Mutational analysis of a minibinder against a Gelidibacter lipocalin-like protein

The target is a lipocalin-like domain-containing protein from Gelidibacter.

Target sequence: MKQFKILTLVLVAMLTFNCSSDDDSPAPQPTAHELLMSGKWLITSTTGVTLDNCMKMSYFHFTTQDTLISESFNTGDDGKCQSDGTSVVKYTLIDNDKKLRIDLGDGDDVIMSIESISESKLILKSQDLTTTLEKKN

Starting binder sequence: MKERILEKIERFASRGIPFILVLIAVREEIRELAREEADARELSAQEIVELYRRYVREARRRRR

Predicted complex (target, then binder):
């Protein structure tokens, strides 16, 4: 059956065409949530503000897909750097993961643009304020 | 304008909101108020952070 052999050859070629190239290259790109949640983000600069070394211990920690834990540090009257305490707030990614909304409670929120995010650096912008955060290792 | 801004800083700081989020929220309110009061001077980002720090230090002294 010469025609039957030709049909079988075409079928095998189609299966090879569909199977061989697409299965060998699954390089997953991290999502914005995965990058945010990957560690603690130290606040290293913000536009128009001089941050001292104590304030630079302050961080964001995105612990889940909707929970942000943050802690601010300030120098006490004794000259020692100390925590102002830990805050727990809700966050949401909006605008196709381009913006970060943070719920401050009592009907207050802030929205920031994620200008860039990588495994080590996070840049947030709100109007003329640009805040740079760096992941703590 | 200053009294409203100080009350907002105090309200957020008393709830433990971190300084960077207080700065962003307060800056938005200042710009809104400045549009309504054409001659009003905006507080700078540095001034807002210094007001926050002063409030936190004073609140700590009263609680110690």
């Amino acid at each position: 059956m010469k025609q039957f052999k030709i049909l079988t050859l075409v079928l095998v070629a189609m299966l090879t065409f569909n199977c061989s190239s697409d299965d060998d290259s699954p390089a997953p790109q991290p999502t914005a949530h995965e990058l945010l949640m990957s560690g603690k983000w130290l606040i290293t600069s913000t536009t128009g503000v001089t941050l001292d070394n104590c304030m630079k211990m302050s961080y964001f920690h995105f612990t889940t897909q909707d929970t942000l834990i943050s802690e601010s540090f300030n120098t006490g009257d004794d000259g020692k750097c100390q925590s102002d305490g830990t805050s727990v707030v809700k966050y949401t990614l909006i605008d196709n993961d381009k913006k970060l909304r943070i719920d401050l409670g009592d009907g207050d929120d802030v929205i920031m643009s994620i200008e860039s995010i990588s495994e080590s650096k996070l840049i947030l912008k709100s109007q003329d304020l640009t805040t740079t955060l760096e992941k703590k290792n | 304008m200053k009294e409203r801004i100080l009350e907002k800083i105090e309200r957020f700081a008393s709830r433990g909101i971190p300084f960077i989020l207080v700065l962003i929220a307060v800056r938005e309110e200042i710009r809104e108020l400045a549009r309504e009061e054409a001659d009003a001077r905006e507080l700078s980002a540095q001034e807002i952070v210094e007001l926050y720090r002063r409030y936190v230090r004073e609140a700590r002294r009263r609680r110690r």

Every structure and binding outcome described here is a computational prediction, not a measurement.

1. The first variant carries R11I+R15Y+R27L+R60E. In the starting binder, which is the initial reference, these arginines form salt bridges with target Asp108, Asp106, Asp128 and Asp84, respectively. The variant is expected to reduce affinity. Those bridges disappear, although binder Lys8 takes over at Asp108 and Glu60 hydrogen-bonds to target Gln82. Removing positive charge opposite an acidic surface is the likely cost.

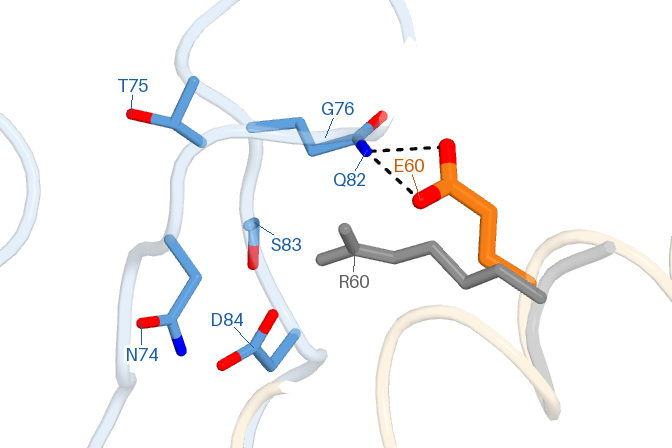
R60E near target Gln82 and Asp84, with the old side chain in gray, the new one in orange and target residues in blue. Each close-up shows one of several predicted models, with close polar atoms joined by dashes; the text counts only contacts that most of the models share.

2. In R15L+I17M+A45F+R53N, the original Arg15 binds target Asp106 and the Leu104 backbone, Ile17 touches Leu104, Ala45 grazes the loop around Gly48, and Arg53 engages Asp52, Met55 and Asn74. Predicted affinity falls. Phe45 adds packing and Met17 retains it, but Leu15 loses contact and Asn53 keeps only a hydrogen bond to target Asn74. These losses probably outweigh the added packing.

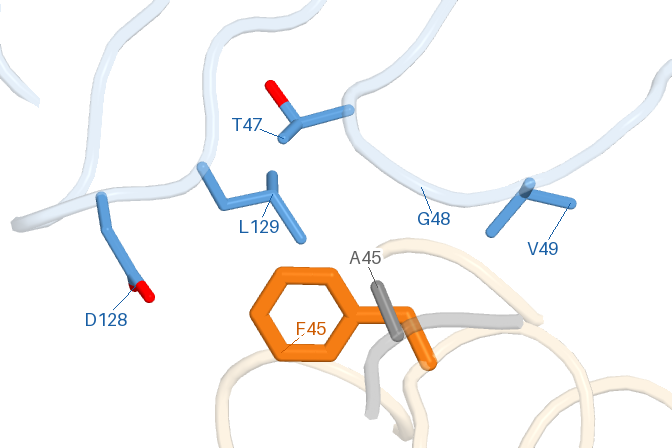
A45F beside target Thr47, Gly48, Asp128 and Leu129.

3. R53F alone replaces the arginine that pairs with target Asp52, lies against Met55 and hydrogen-bonds to Asn74. It is expected to enhance affinity and becomes the reference. Phe53 gives up the polar bonds but still rests on target Met55 and Asn74, suggesting that a rigid nonpolar ring suits this patch better than a flexible charged chain.

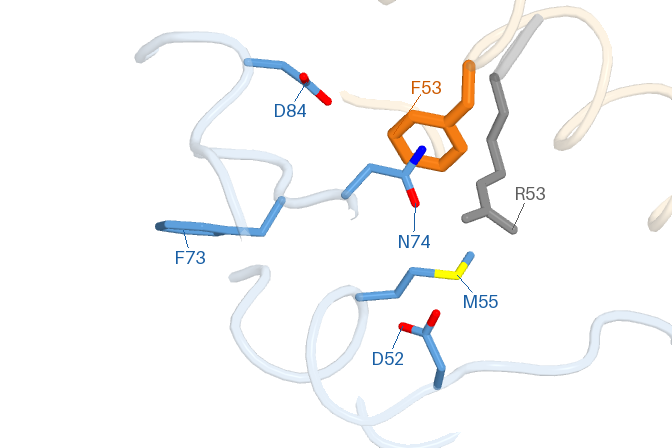
R53F with target Asp52, Met55 and Asn74.

4. I20L alters a residue lying against target Ile43, Thr46, Phe60 and Thr131. Predicted affinity is essentially unchanged, and the mutation is not retained. Leu20 keeps these partners except Thr46, so this largely hydrophobic site appears to accept either isomer.

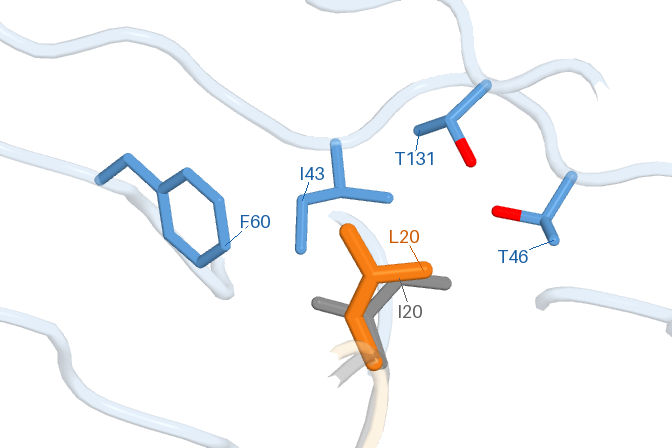
I20L among target Ile43, Thr46, Phe60 and Thr131.

5. F12M+I17R+L21K+F53Y changes Phe12, Ile17 and Leu21, which surround target Leu104, and Phe53, which covers Met55. A large reduction in affinity is expected. Met12 only grazes target Leu104, while Lys21 leaves Phe60 and hydrogen-bonds to Ser70 and Ser87. Arg17 and Tyr53 also gain hydrogen bonds, but these probably cannot repay the cost of placing charges in a hydrophobic cluster.

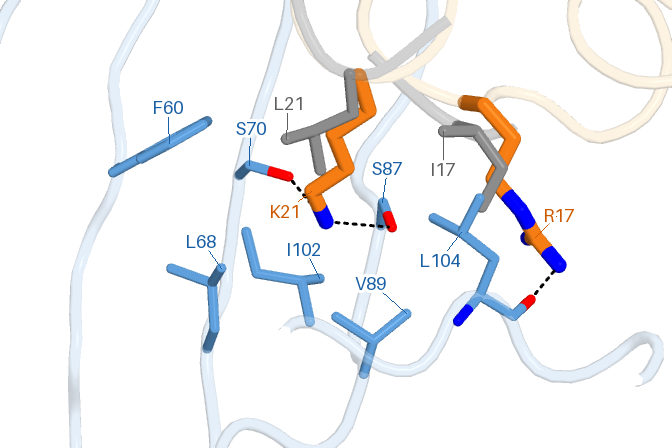
L21K and I17R near target Phe60, Ile102 and Leu104.

6. Next comes R15N+I17K+R27E+R31M. In the reference, Arg15 binds the target's Leu104–Asp108 segment, Ile17 touches Leu104, Arg27 pairs with Asp128, and Arg31 brushes Gln127. The combination is expected to reduce affinity. Met31 settles against target Gln127, but Asn15 disengages, Lys17 makes only glancing contact, and Glu27 sits close to Asp128. Lost attraction and like-charge repulsion may both contribute.

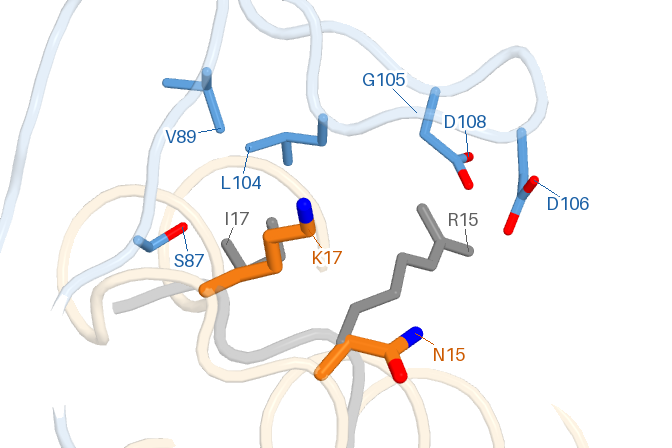
R15N and I17K beside target Leu104, Asp106 and Asp108.

7. F12H+F19L+L23I+R61I replaces residues that contact target Leu104 and Asp108 (Phe12), Leu51, Met55 and Ser72 (Phe19), Leu129 (Leu23) and Asp77 (Arg61). Modelled binding weakens. The binder shifts, Leu19 trades the old partners for target Val49, Ile23 loosens, and Ile61 makes no stable contact. Although His12 gains a hydrogen bond to target Asp108, the smaller side chain at 19 may anchor the second helix less well.

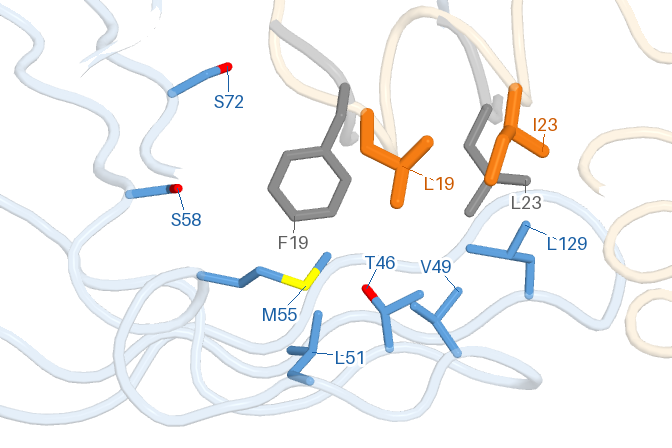
F19L and L23I with target Val49, Leu51, Met55 and Leu129.

8. In I5V+R15K+I24A+R31A, Ile5 has no stable target contact, Arg15 bridges target Asp106 and Asp108, Ile24 rests on Val110 and Met112, and Arg31 skims Gln127. Lower affinity is expected. The binder again moves, Lys15 forms no salt bridge, and Ala24 no longer reaches target Met112. Reduced hydrophobic coverage is a plausible cause, but no mutation is isolated.

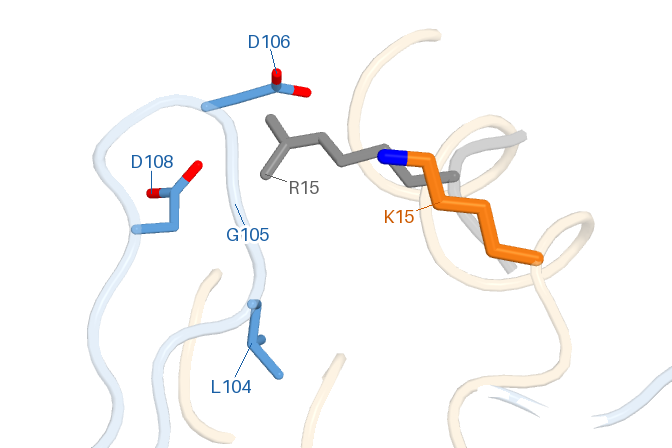
R15K beside target Leu104, Gly105, Asp106 and Asp108.

9. I17Y+F19E+L21R+R60L alters the side chains on target Leu104 (Ile17), Leu51 and Met55 (Phe19), Phe60, Ile102 and Leu104 (Leu21), and Gln82 and Asp84 (Arg60). Affinity is expected to drop sharply. No reliable binding arrangement emerges, so new contacts cannot be assigned. Charges at the hydrophobic positions 19 and 21 are the likeliest explanation.

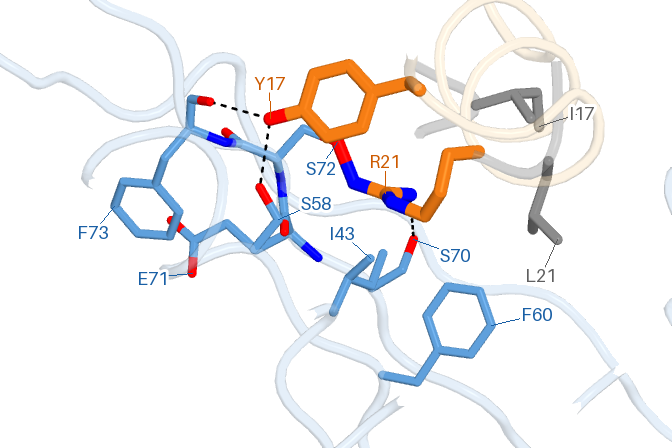
L21R and I17Y in the region of target Phe60, Ser70 and Ser72.

10. R15S+I24Q+V49K+Y52F acts on Arg15 at the target's Asp106 loop, Ile24 on Val110 and Met112, Val49 on the target's own Val49, and Tyr52 at the edge of Ser72 and Asp84. This set is expected to reduce affinity. Gln24 and Lys49 add hydrogen bonds to target Ser126 and the Thr50 backbone. However, Ser15 and Phe52 lack stable contacts and binder Phe19 leaves its usual site, which probably matters more.

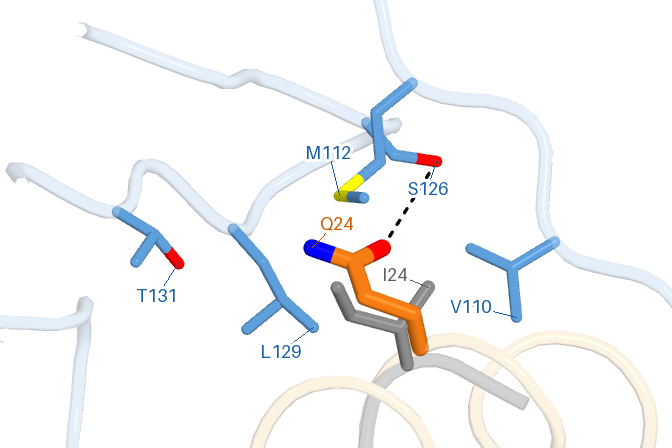
I24Q with target Val110, Met112, Ser126 and Leu129.

11. In R11L+F19L+E28L+F53M, Arg11 and Glu28 originally just brush target Asp108 and Gln127, while Phe19 and Phe53 both contact Met55. Predicted affinity is greatly reduced. Met53 keeps the old partners and Leu28 meets target Gln127, but Leu19 loses Leu51, Met55 and the backbone bond to Ser72. As in variant 7, leucine seems too small for position 19.

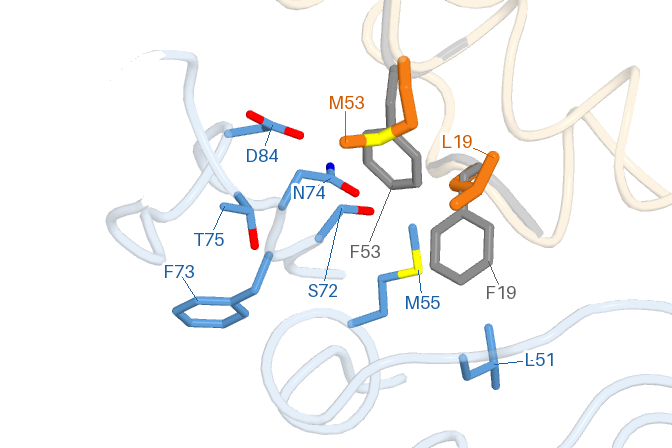
F53M and F19L near target Leu51, Met55, Ser72 and Asn74.

12. P18G+F19W+I20L+R27Q changes Pro18 on target Ser70, Phe19 on Leu51 and Met55, Ile20 on Ile43 and Phe60, and Arg27 at Asp128 and Leu129. The variant is expected to enhance affinity, and all four mutations enter the reference. Trp19 keeps the old contacts, reaches target Ile43 and hydrogen-bonds to Ser58. Gly18 makes little contact, and Gln27 keeps target Leu129 without the salt bridge. Since I20L alone was neutral, the larger ring with its NH donor is a plausible, though unisolated, source of the gain.

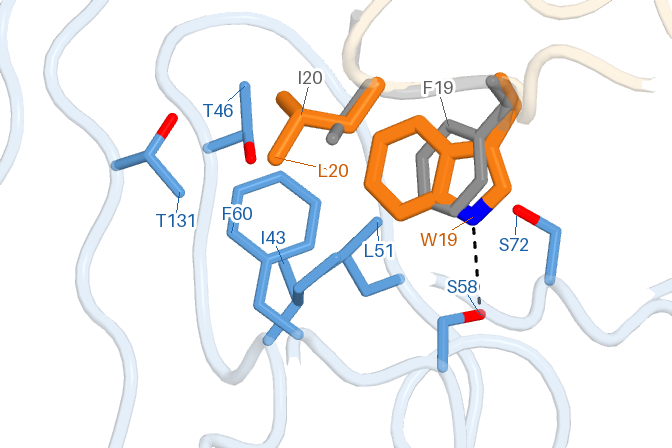
F19W and I20L among target Ile43, Leu51, Ser58 and Phe60.

13. F12Y+R15F+I24M+R31H replaces Phe12 on target Leu104, Arg15 at Asp106 and Asp108, Ile24 on Val110 and Met112, and Arg31, now paired with Asp128. The expected result is a steep loss of affinity. Tyr12 and His31 hydrogen-bond to target Asp108 and Asp128, and Met24 adds Ser126, but Phe15 merely leans on Asp106. Lost salt bridges probably contribute, although the contacts do not fully explain the size of the drop.

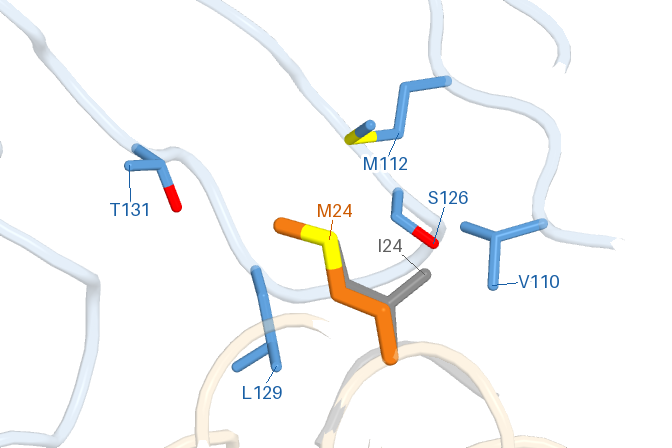
I24M with target Val110, Met112 and Ser126.

14. In I24V+E29Y+A45P+A59R, Ile24 contacts target Val110 and Met112, Ala45 touches Gly48, and Glu29 and Ala59 have no stable partners. Enhanced affinity is expected, and the variant becomes the reference. Val24 preserves the packing and Pro45 adds target Leu129, while Tyr29 and Arg59 stay off the interface. A snugger fit at 45 may help, but these small changes leave the cause uncertain.

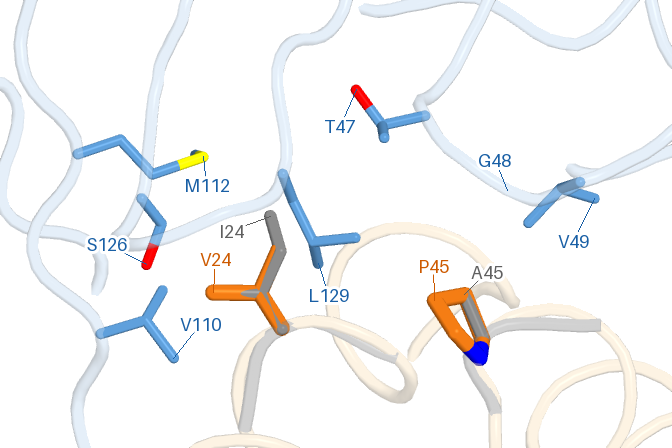
I24V and A45P near target Gly48, Val110, Met112 and Leu129.

15. L21F+Q27M+F53A+V56A alters Leu21 on target Phe60, Ile102 and Leu104, Gln27 on Leu129, Phe53 on Met55 and Asn74, and Val56 on Asp84. It is expected to reduce affinity substantially. Phe21 additionally reaches target Leu68 and Met112, and Met27 keeps Leu129, but both alanines are left with marginal contact. Binder Phe12 also loses target Leu104. Poorer packing of the third helix and crowding at 21 are possible causes.

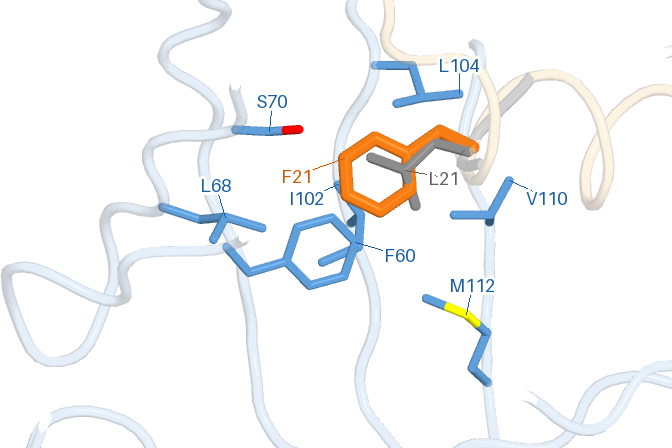
L21F among target Phe60, Leu68, Ile102, Leu104 and Met112.

16. R15K alone replaces the arginine bound to target Asp106, Asp108 and the Leu104 and Gly105 backbone. Predicted affinity stays about the same, and the reference keeps arginine. Lys15 retains the Asp106 salt bridge and Leu104 hydrogen bond, which appear sufficient. The decline in variant 8 therefore probably involves its other mutations.

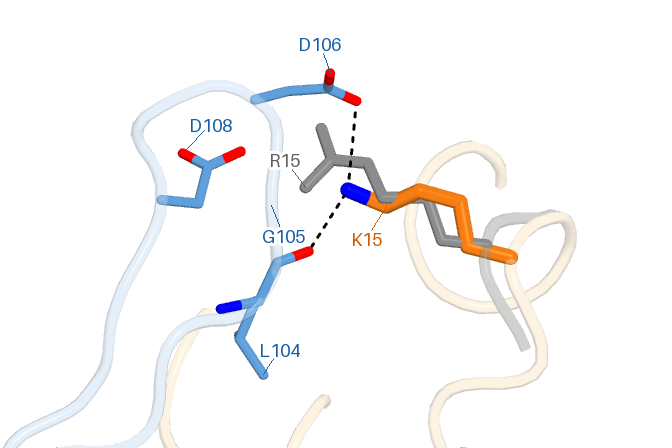
R15K with target Leu104, Gly105, Asp106 and Asp108.

The best design is variant 14, which carries P18G+F19W+I20L+I24V+R27Q+E29Y+A45P+R53F+A59R. Its interface is modelled with confidence, and its predicted affinity is far higher than that of the starting binder.

Final binder sequence: MKERILEKIERFASRGIGWLLVLVAVQEYIRELAREEADARELSPQEIVELYFRYVRERRRRRR

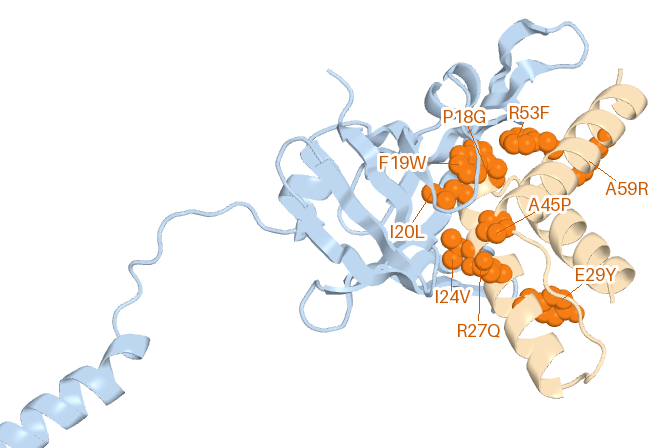
The final complex, with the target in pale blue, the binder in pale orange and side chains that differ from the start as orange spheres.

The predictions favor a hydrophobic center on the binder's second helix: tryptophan at 19 against target Ile43, Leu51, Met55 and Ser58, leucine or isoleucine at 20, leucine at 21 against Phe60, Ile102 and Leu104, leucine at 23 on Leu129, and valine or isoleucine at 24 on Val110 and Met112. Binder Phe12 and Ile17 cover target Leu104, and phenylalanine is preferred to arginine at 53, over Met55. Around this center, the models favor arginine or lysine at 15 for target Asp106, and retain binder Arg31, Arg57, Arg60 and Arg61 opposite Asp128, Asp77 and Asp84.

On evidence mostly from combined mutations, the predictions disfavor charges at 17, 19 and 21, smaller side chains at 19 and 53, a neutral residue at 15, and acidic residues facing the target's aspartates. Added hydrogen bonds do not appear to compensate for disrupted hydrophobic packing.